Our target is an AMP-binding enzyme from the Microbacteriaceae, or possibly just one domain of it. Its site combines exposed strands, helices and loops, with greasy side chains lying among charged ones. The binder is a nanobody of 126 residues, and I number both chains sequentially, without an antibody scheme. Every structure I describe, and every gain or loss in binding, was computed rather than measured.

Here is the target: MGGELVAPVEVELVLSGGPGVSQAFVAGIPDDRYGEVGWAWIVANEDAVIDERELLAHARTHLAPFKVPRGITVLTAEELPMTTTGKIQKYLLVQRITG

And here is the starting nanobody: QVQLQESGGGLVQAGGSLRLSCAASGSLSSFKTVGWYRQAPGKEREFVAGITSGGDTNYADSVKGRFTISRDNAKNTVYLQMNSLKPEDTAVYYCAVSRYYIVGPGFRLSGAYFYWGQGTQVTVSS

Here is the predicted structure of the unmutated complex.
Amino acid sequence: MGGELVAPVEVELVLSGGPGVSQAFVAGIPDDRYGEVGWAWIVANEDAVIDERELLAHARTHLAPFKVPRGITVLTAEELPMTTTGKIQKYLLVQRITG
Amino acid sequence: QVQLQESGGGLVQAGGSLRLSCAASGSLSSFKTVGWYRQAPGKEREFVAGITSGGDTNYADSVKGRFTISRDNAKNTVYLQMNSLKPEDTAVYYCAVSRYYIVGPGFRLSGAYFYWGQGTQVTVSS
Repeated sequence: MGGELVAPVEVELVLSGGPGVSQAFVAGIPDDRYGEVGWAWIVANEDAVIDERELLAHARTHLAPFKVPRGITVLTAEELPMTTTGKIQKYLLVQRITG
Repeated sequence: QVQLQESGGGLVQAGGSLRLSCAASGSLSSFKTVGWYRQAPGKEREFVAGITSGGDTNYADSVKGRFTISRDNAKNTVYLQMNSLKPEDTAVYYCAVSRYYIVGPGFRLSGAYFYWGQGTQVTVSS
């Protein structure tokens, strides 16, 4: 279905343009009914507060409905699971949701 | 540490109404999403209704039009108004909270919720 046929980069670029967003990371969460549910992890600009409703509204004006994330997690940069070379480990972010 | 306490359950006849409450001992303002789930004997826990801090709501198809979720941040409480109750609604009802902002199908992802209440029994007799 939708999200796994679309490279996360498209969604990440749109979200990165949203109010107060420094970084955006997107991945699918497995779901028995929909196959995957798109999820976004957001790091805010210094001193910015993310309004998730506003960010989702921004996404809806730029993305087809099936590409819009179904959940948003706001993190600090220190909470991002990175390799020693600075690469994001998205599977760890997904694990935090799937448990 | 957040403790959640459900209340308002009980025995009611089919067609009747109950209002469940979920009170938090910590601040609900740090939680972006609250969900209600239920579990009947021998069944898996299933999503009922959810509400975000921004007022977005979602309902399971089986309760849509009959149940209304609402949130009172000043009282640190979320309510589930249950009207037109049916025997099929008999279950233990749990509230749960998340720091994640969740919409649409995401509300069903039970792993996204950090704290769960003890549950309150709702029994609907025919």

At the start, the binder's CDR3 made most of the contacts. Its Y100 lay against the target's W39, T73 and I97, and its Y101 against E52, R53 and L56. Its I102 and L109 met W39, V103 met L56 and R70, P105 met Y34 and R70, and R108 reached D31, R33 and Y34. From CDR1, K32 formed a salt bridge with the target's E52, and from CDR2, G54 made a backbone hydrogen bond to R53.

A script chose the edits, always to the binder. Each variant was built on the best design so far, which I'll call the working design, and compared with it.

We begin with Y101S. Computationally, this variant bound very unfavorably compared with the starting design. The CDR3 tyrosine had rested against the target's E52, R53 and L56, its backbone hydrogen-bonded to that of I72. With serine, the binder could not be placed reliably. Serine can make the same backbone bond, so I infer that the missing ring mattered.

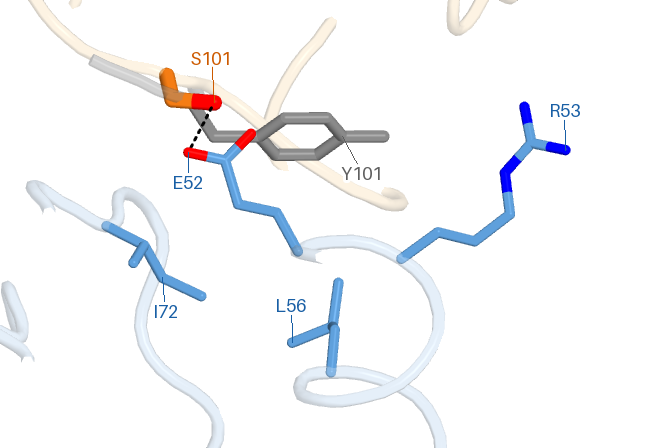
Y101S beside the target's E52, R53, L56 and I72, with the old side chain gray, the new one orange and target residues blue, as in all the close-ups. Only one of the repeated predictions is pictured each time, with dashes for its possible hydrogen bonds; the text goes by what most predictions agree on, which may be fewer bonds.

With Y101Q, the binder was expected to bind far less tightly. Again there was no trustworthy complex to inspect. Glutamine reaches further than serine and can form hydrogen bonds, but it lacks a broad, flat face, which is probably what suited the target's L56 and the stems of E52 and R53.

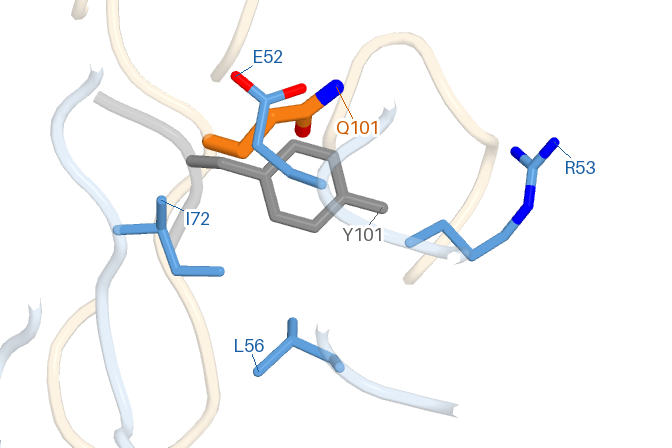
Y101Q laid onto the earlier design's pose, near the target's E52, R53, L56 and I72.

V103G rendered the binder much less potent at binding the target, by prediction. This CDR3 valine had touched the target's L56 and R70 and shared a backbone hydrogen bond with R70. Glycine left the binding arrangement uncertain. It removes a nonpolar side chain and loosens the backbone, and either could unsettle the loop's pairing with the target.

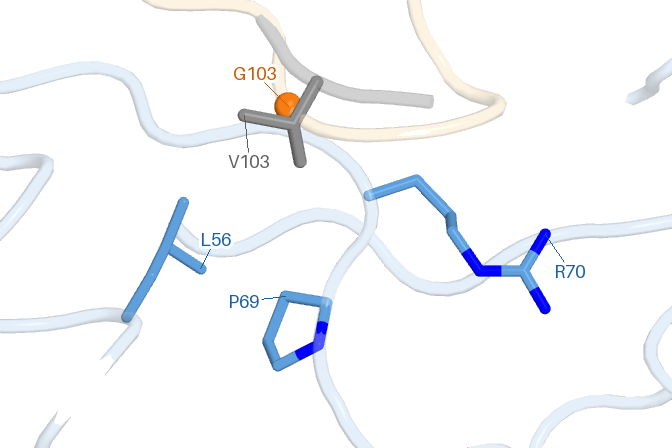
V103G with the target's L56, P69 and R70.

Next came N58D and F114D together. Computationally, this variant bound very favorably compared with the working design. Neither position, 58 in CDR2 or 114 in CDR3, held a steady contact with the target before or after. Elsewhere, though, the binder's L109 picked up the target's V37, and its A112 settled against W39. Perhaps CDR3 sat differently, or the added negative charge suited a site bearing arginines. I can't divide the credit between the edits, and both were carried forward into the working design.

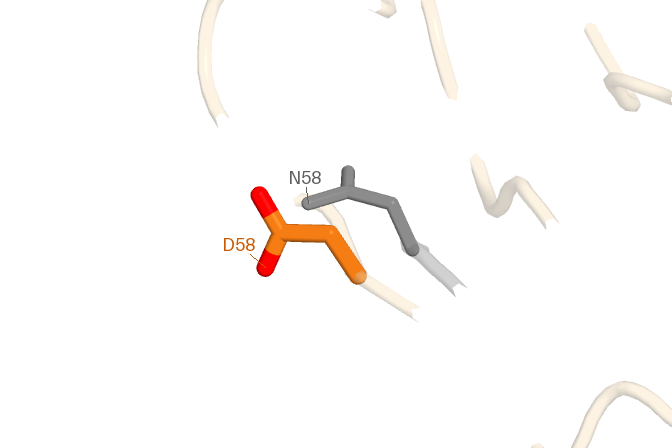
N58D, with no target residue close enough to be drawn.

With L109I and A112Y, the binder was expected to bind far less tightly. In the working design, the CDR3 leucine lay among the target's I29, D31, V37 and W39, with the alanine also against W39. The variant found no dependable position. Isoleucine branches closer to the backbone and tyrosine is much bulkier than alanine, so either might have spoiled the fit.

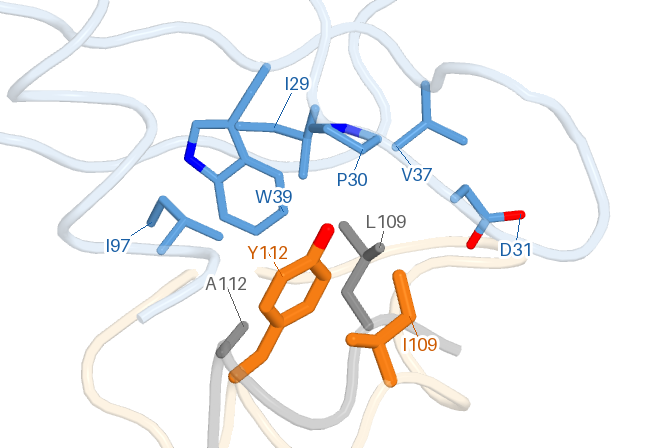
L109I and A112Y among the target's I29, P30, D31, V37, W39 and I97.

F107L rendered the binder more potent at binding the target, in the model. Neither phenylalanine nor leucine at this CDR3 position touched the target consistently. Next door, the binder's R108 gave up its salt bridge with the target's D31 and its packing against R33 and Y34. Those losses don't explain a gain, though they suggest the contacts were dispensable. F107L joined N58D and F114D in the working design.

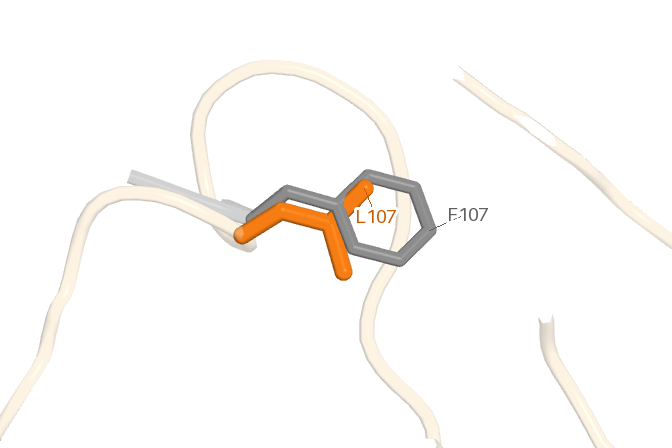
F107L, with no target residue near enough to appear.

Then we had G54A with I102K. Computationally, this variant bound much less favorably than the working design. The CDR2 glycine had made a backbone hydrogen bond to the target's R53, and the CDR3 isoleucine had leaned on W39. Afterwards, no convincing complex emerged. Alanine restricts the turns a backbone can take, while lysine brings positive charge to a nonpolar contact near the target's R70. Either could be responsible.

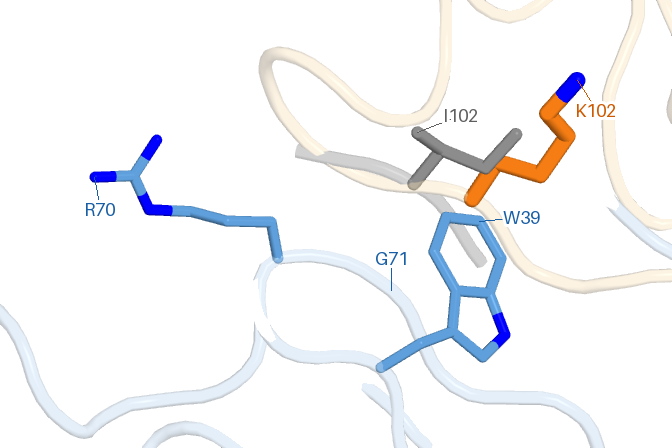
I102K near the target's W39, R70 and G71.

With G106D and L109Y, both in CDR3, binding was expected to be far weaker. The glycine had grazed the target's V37 and R70, whereas aspartate only brushed D31. The leucine had nestled against I29, V37 and W39; tyrosine instead met I29, P30 and T98 and hydrogen-bonded to the backbone of P30. The binder's G111 gained a backbone bond with I97, but its V103 lost its packing against L56 and R70, and its P105 left Y34. The loop apparently shifted, and new hydrogen bonds did not repay the lost packing.

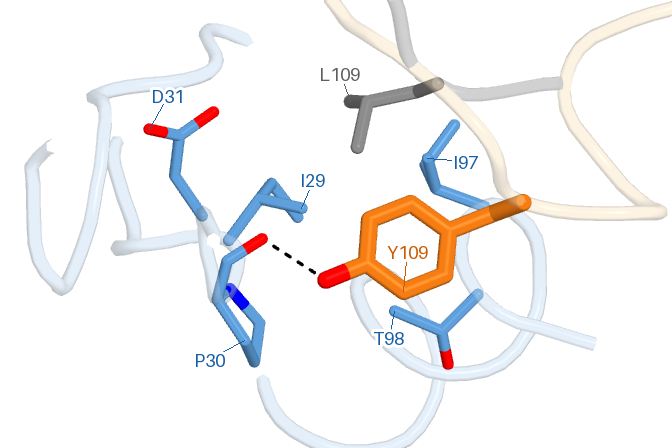
L109Y with the target's I29, P30, D31, I97 and T98, the old binder laid onto the new pose.

Y101E with A112G rendered the binder far less potent in the calculation. The tyrosine had covered the target's E52, R53 and L56, the alanine had touched W39, and without them the docking was unreliable. Glutamate puts a negative charge near E52, and glycine leaves no methyl for the tryptophan. Given the earlier edits at 101, losing the ring might have been enough alone.

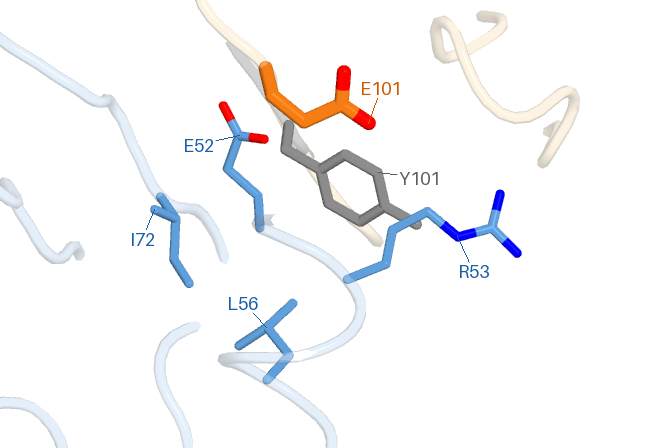
Y101E beside the target's E52, R53, L56 and I72.

Computationally, the binder carrying P105F and G106F bound unfavorably compared with the working design. The CDR3 proline had rested on the target's Y34 and R70, but its replacement made no lasting contact. The phenylalanine at 106 took up Y34, where glycine had only skimmed V37 and R70. The binder's L107 reached V37 and its A112 made a backbone bond with I97, while L109 came off V37 and W39. My reading is that replacing proline and glycine reshaped the turn at the leucine's expense.

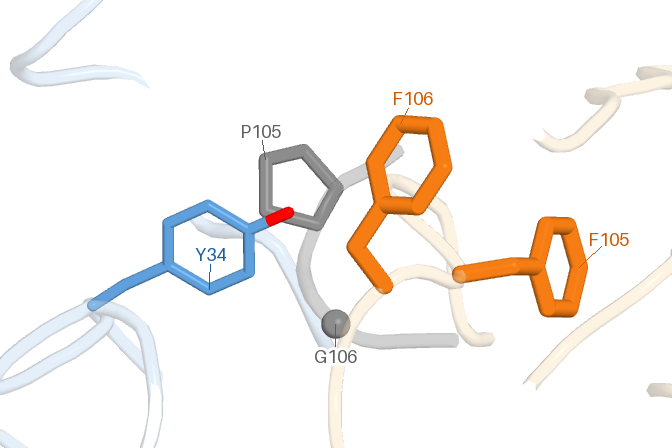
P105F and G106F with the target's Y34, the old binder laid onto the new pose.

With A112M, the binder was expected to bind much less tightly. Methionine kept alanine's contact with the target's W39 and added I97. But the binder's L109 lost W39, and its K32 no longer lay against E52. The longer side chain seems to have crowded the leucine off the tryptophan. Notice that a residue can gain contacts while the design as a whole loses.

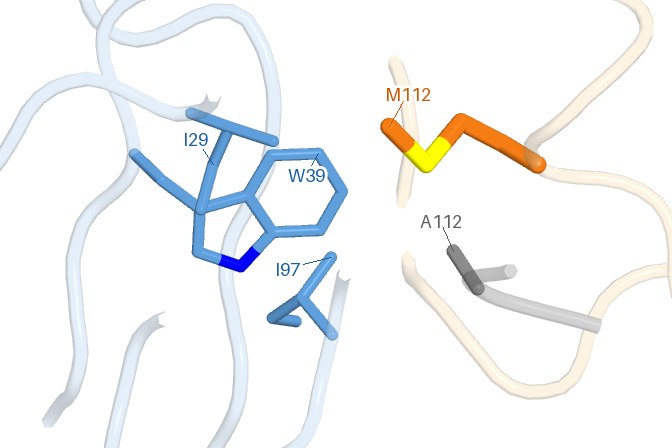
A112M with the target's I29, W39 and I97.

K32E with V103W rendered the binder far less potent, as modelled. The CDR1 lysine had formed a salt bridge with the target's E52, and the valine had fitted against L56 and R70. The variant's placement was too uncertain to read. Glutamate would face a like charge, and tryptophan may be too large for the valine's space, but this pair can't separate the two effects.

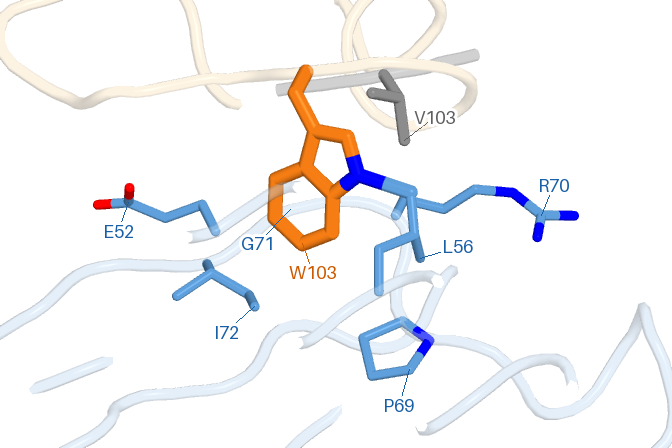
V103W among the target's E52, L56, P69, R70, G71 and I72.

Computationally, the binder carrying K32R and V103S bound very unfavorably against the working design. Arginine preserved the salt bridge with the target's E52, though not lysine's packing there. Serine kept the backbone pairing with R70 and added a hydrogen bond to that backbone, but lost valine's nonpolar contact with L56 and R70. The binder's I102 also left W39, P105 left Y34, and L109 left V37. Whichever edit was responsible, polar bonds apparently couldn't make up for the packing.

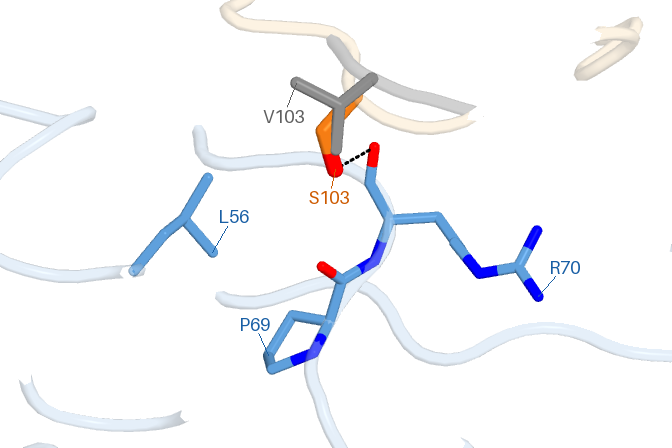
V103S with the target's L56, P69 and R70.

With G106Q, the binder was expected to bind far less tightly. Glycine had lightly touched the target's V37 and R70, and glutamine found no steady partner. The binder's R108 gained a salt bridge with the target's D32, but L109 slipped off V37. Since this edit came alone, it suggests that glycine's small size or backbone freedom helped the loop sit properly.

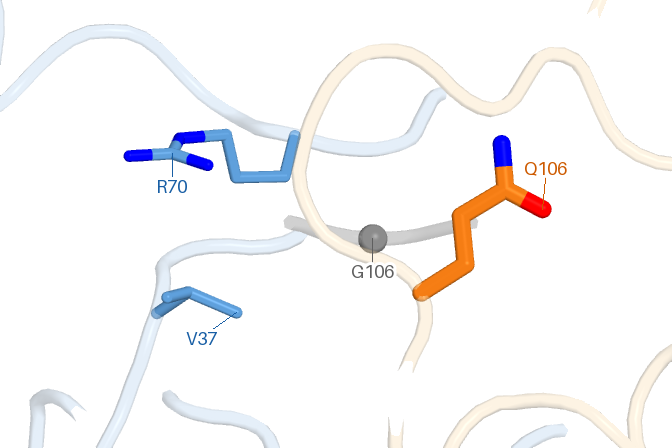
G106Q near the target's V37 and R70.

V103E rendered the binder less potent at binding the target, by prediction. Glutamate retained valine's contacts with the target's L56 and R70, including the backbone pairing, and added a salt bridge with R60 and further hydrogen bonding to R70. Further along, the binder's L107 moved onto Y34, V37 and R70, while P105 lost Y34 and R70 and L109 lost V37. The penalty was milder than with glycine, perhaps because glutamate's stem still offered some packing, but the loop rearranged nonetheless.

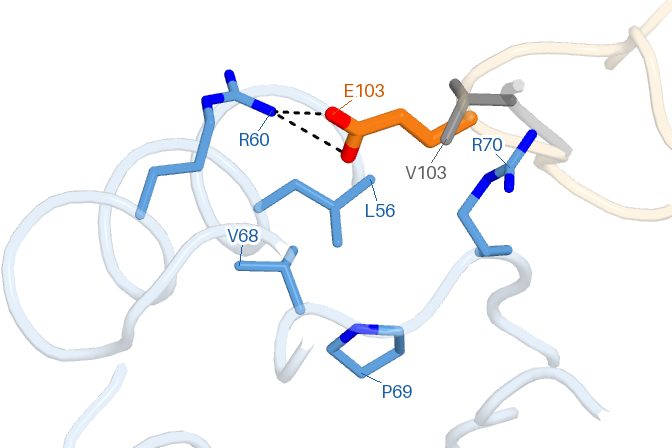
V103E with the target's L56, R60, V68, P69 and R70.

Computationally, the binder carrying Y100E bound unfavorably compared with the working design. The CDR3 tyrosine had spanned the target's W39, T73 and I97. Glutamate kept W39 and T73 and hydrogen-bonded to the threonine, but no longer reached I97, while the binder's L109 picked up D31. A charged side chain probably covered this largely nonpolar patch less well than the ring.

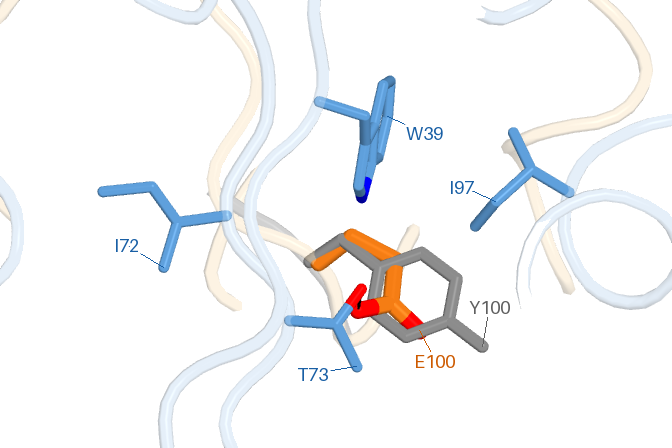
Y100E with the target's W39, I72, T73 and I97.

With I102Y, the binder was expected to bind much less tightly. Tyrosine kept isoleucine's contact with the target's W39 and extended to R70. However, the binder's Y101 lost its packing against R53, and L109 again lost V37. I suspect the larger ring nudged other parts of the loop out of place.

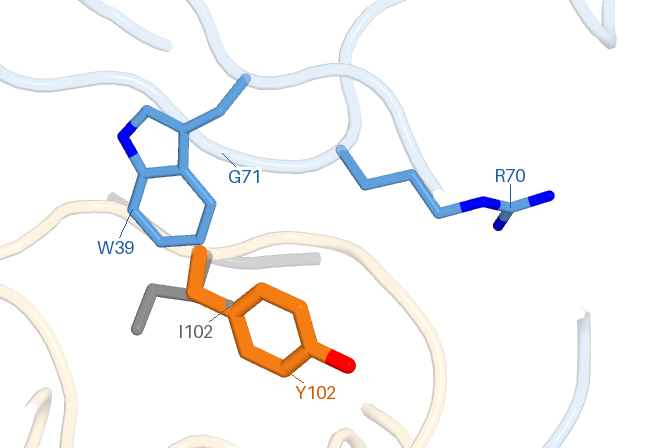
I102Y beside the target's W39, R70 and G71.

Y100I with A112S rendered the binder far less potent in the model. Both original residues had touched the target's W39, with the tyrosine also reaching T73 and I97. The variant had no well-defined position. Isoleucine is nonpolar but shorter than tyrosine, and serine puts a hydroxyl where a methyl met the tryptophan, so either may have hurt.

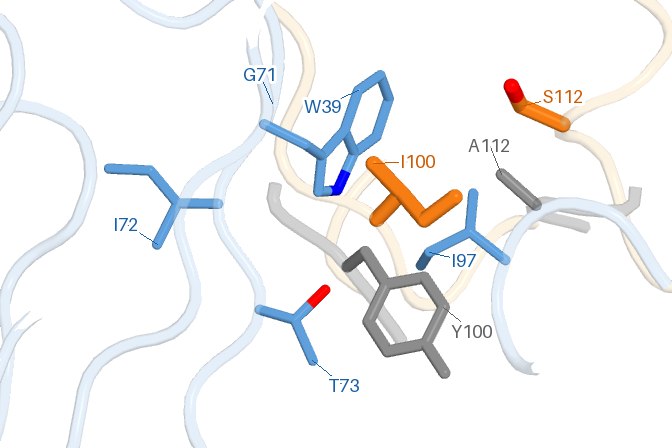
Y100I and A112S with the target's W39, G71, I72, T73 and I97.

Computationally, the binder carrying Y101R bound far less favorably than the working design. In place of tyrosine's contacts with the target's E52, R53, L56 and I72, we had no credible complex. Arginine could in principle pair with E52, but it would also approach R53. As with the other replacements here, the missing aromatic ring is the simplest explanation.

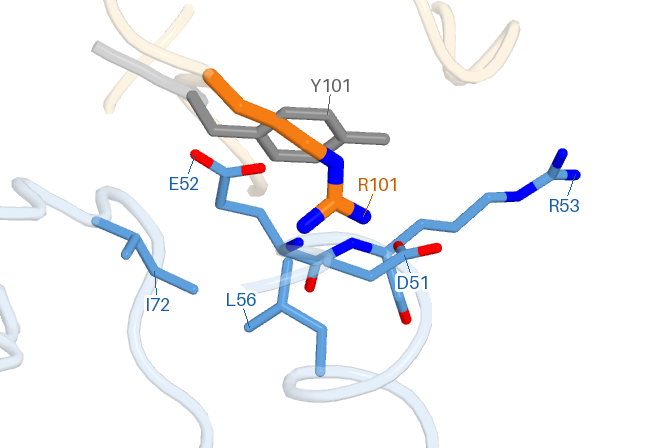
Y101R laid onto the earlier design's pose, near the target's D51, E52, R53, L56 and I72.

So the best design overall carried N58D, F107L and F114D, and it was predicted to bind far better than the start.

Here is its sequence: QVQLQESGGGLVQAGGSLRLSCAASGSLSSFKTVGWYRQAPGKEREFVAGITSGGDTDYADSVKGRFTISRDNAKNTVYLQMNSLKPEDTAVYYCAVSRYYIVGPGLRLSGAYDYWGQGTQVTVSS

Its interface was modelled with confidence, and it included a salt bridge between the binder's D56 and the target's R53. None of the edited residues steadily touched the target, so their benefit was presumably indirect.

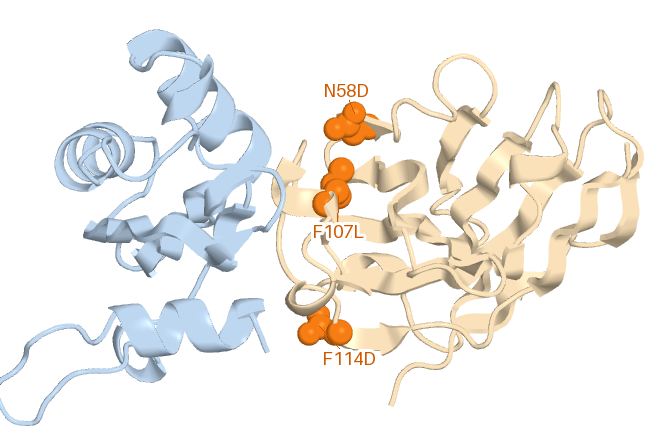
The whole final complex, with the target pale blue, the binder pale orange and the side chains that differ from the start as orange spheres.

What, then, does this target want? The predictions favor a CDR3 that pairs its backbone with the target's I72 and R70 and packs closely on either side. On the binder, they favor tyrosine at 101 against the target's E52, R53 and L56, tyrosine at 100 across W39, T73 and I97, and a compact nonpolar valine at 103. Around the target's W39, they favor the binder's I102, a small A112, and L109, which also reaches I29 and V37. Glycine at 106 suited the turn. The binder's P105, G54 and the positive K32 opposite the target's E52 also look worth keeping, although these, like L109, were only changed in pairs.

The predictions also favor D58 and D114 together, and L107, all outside the direct contacts. They argue against extra bulk at 102, 106 or 112, against trading nonpolar packing for a hydrogen bond or salt bridge, and against edits that pull the binder's L109 away from the target's V37 and W39.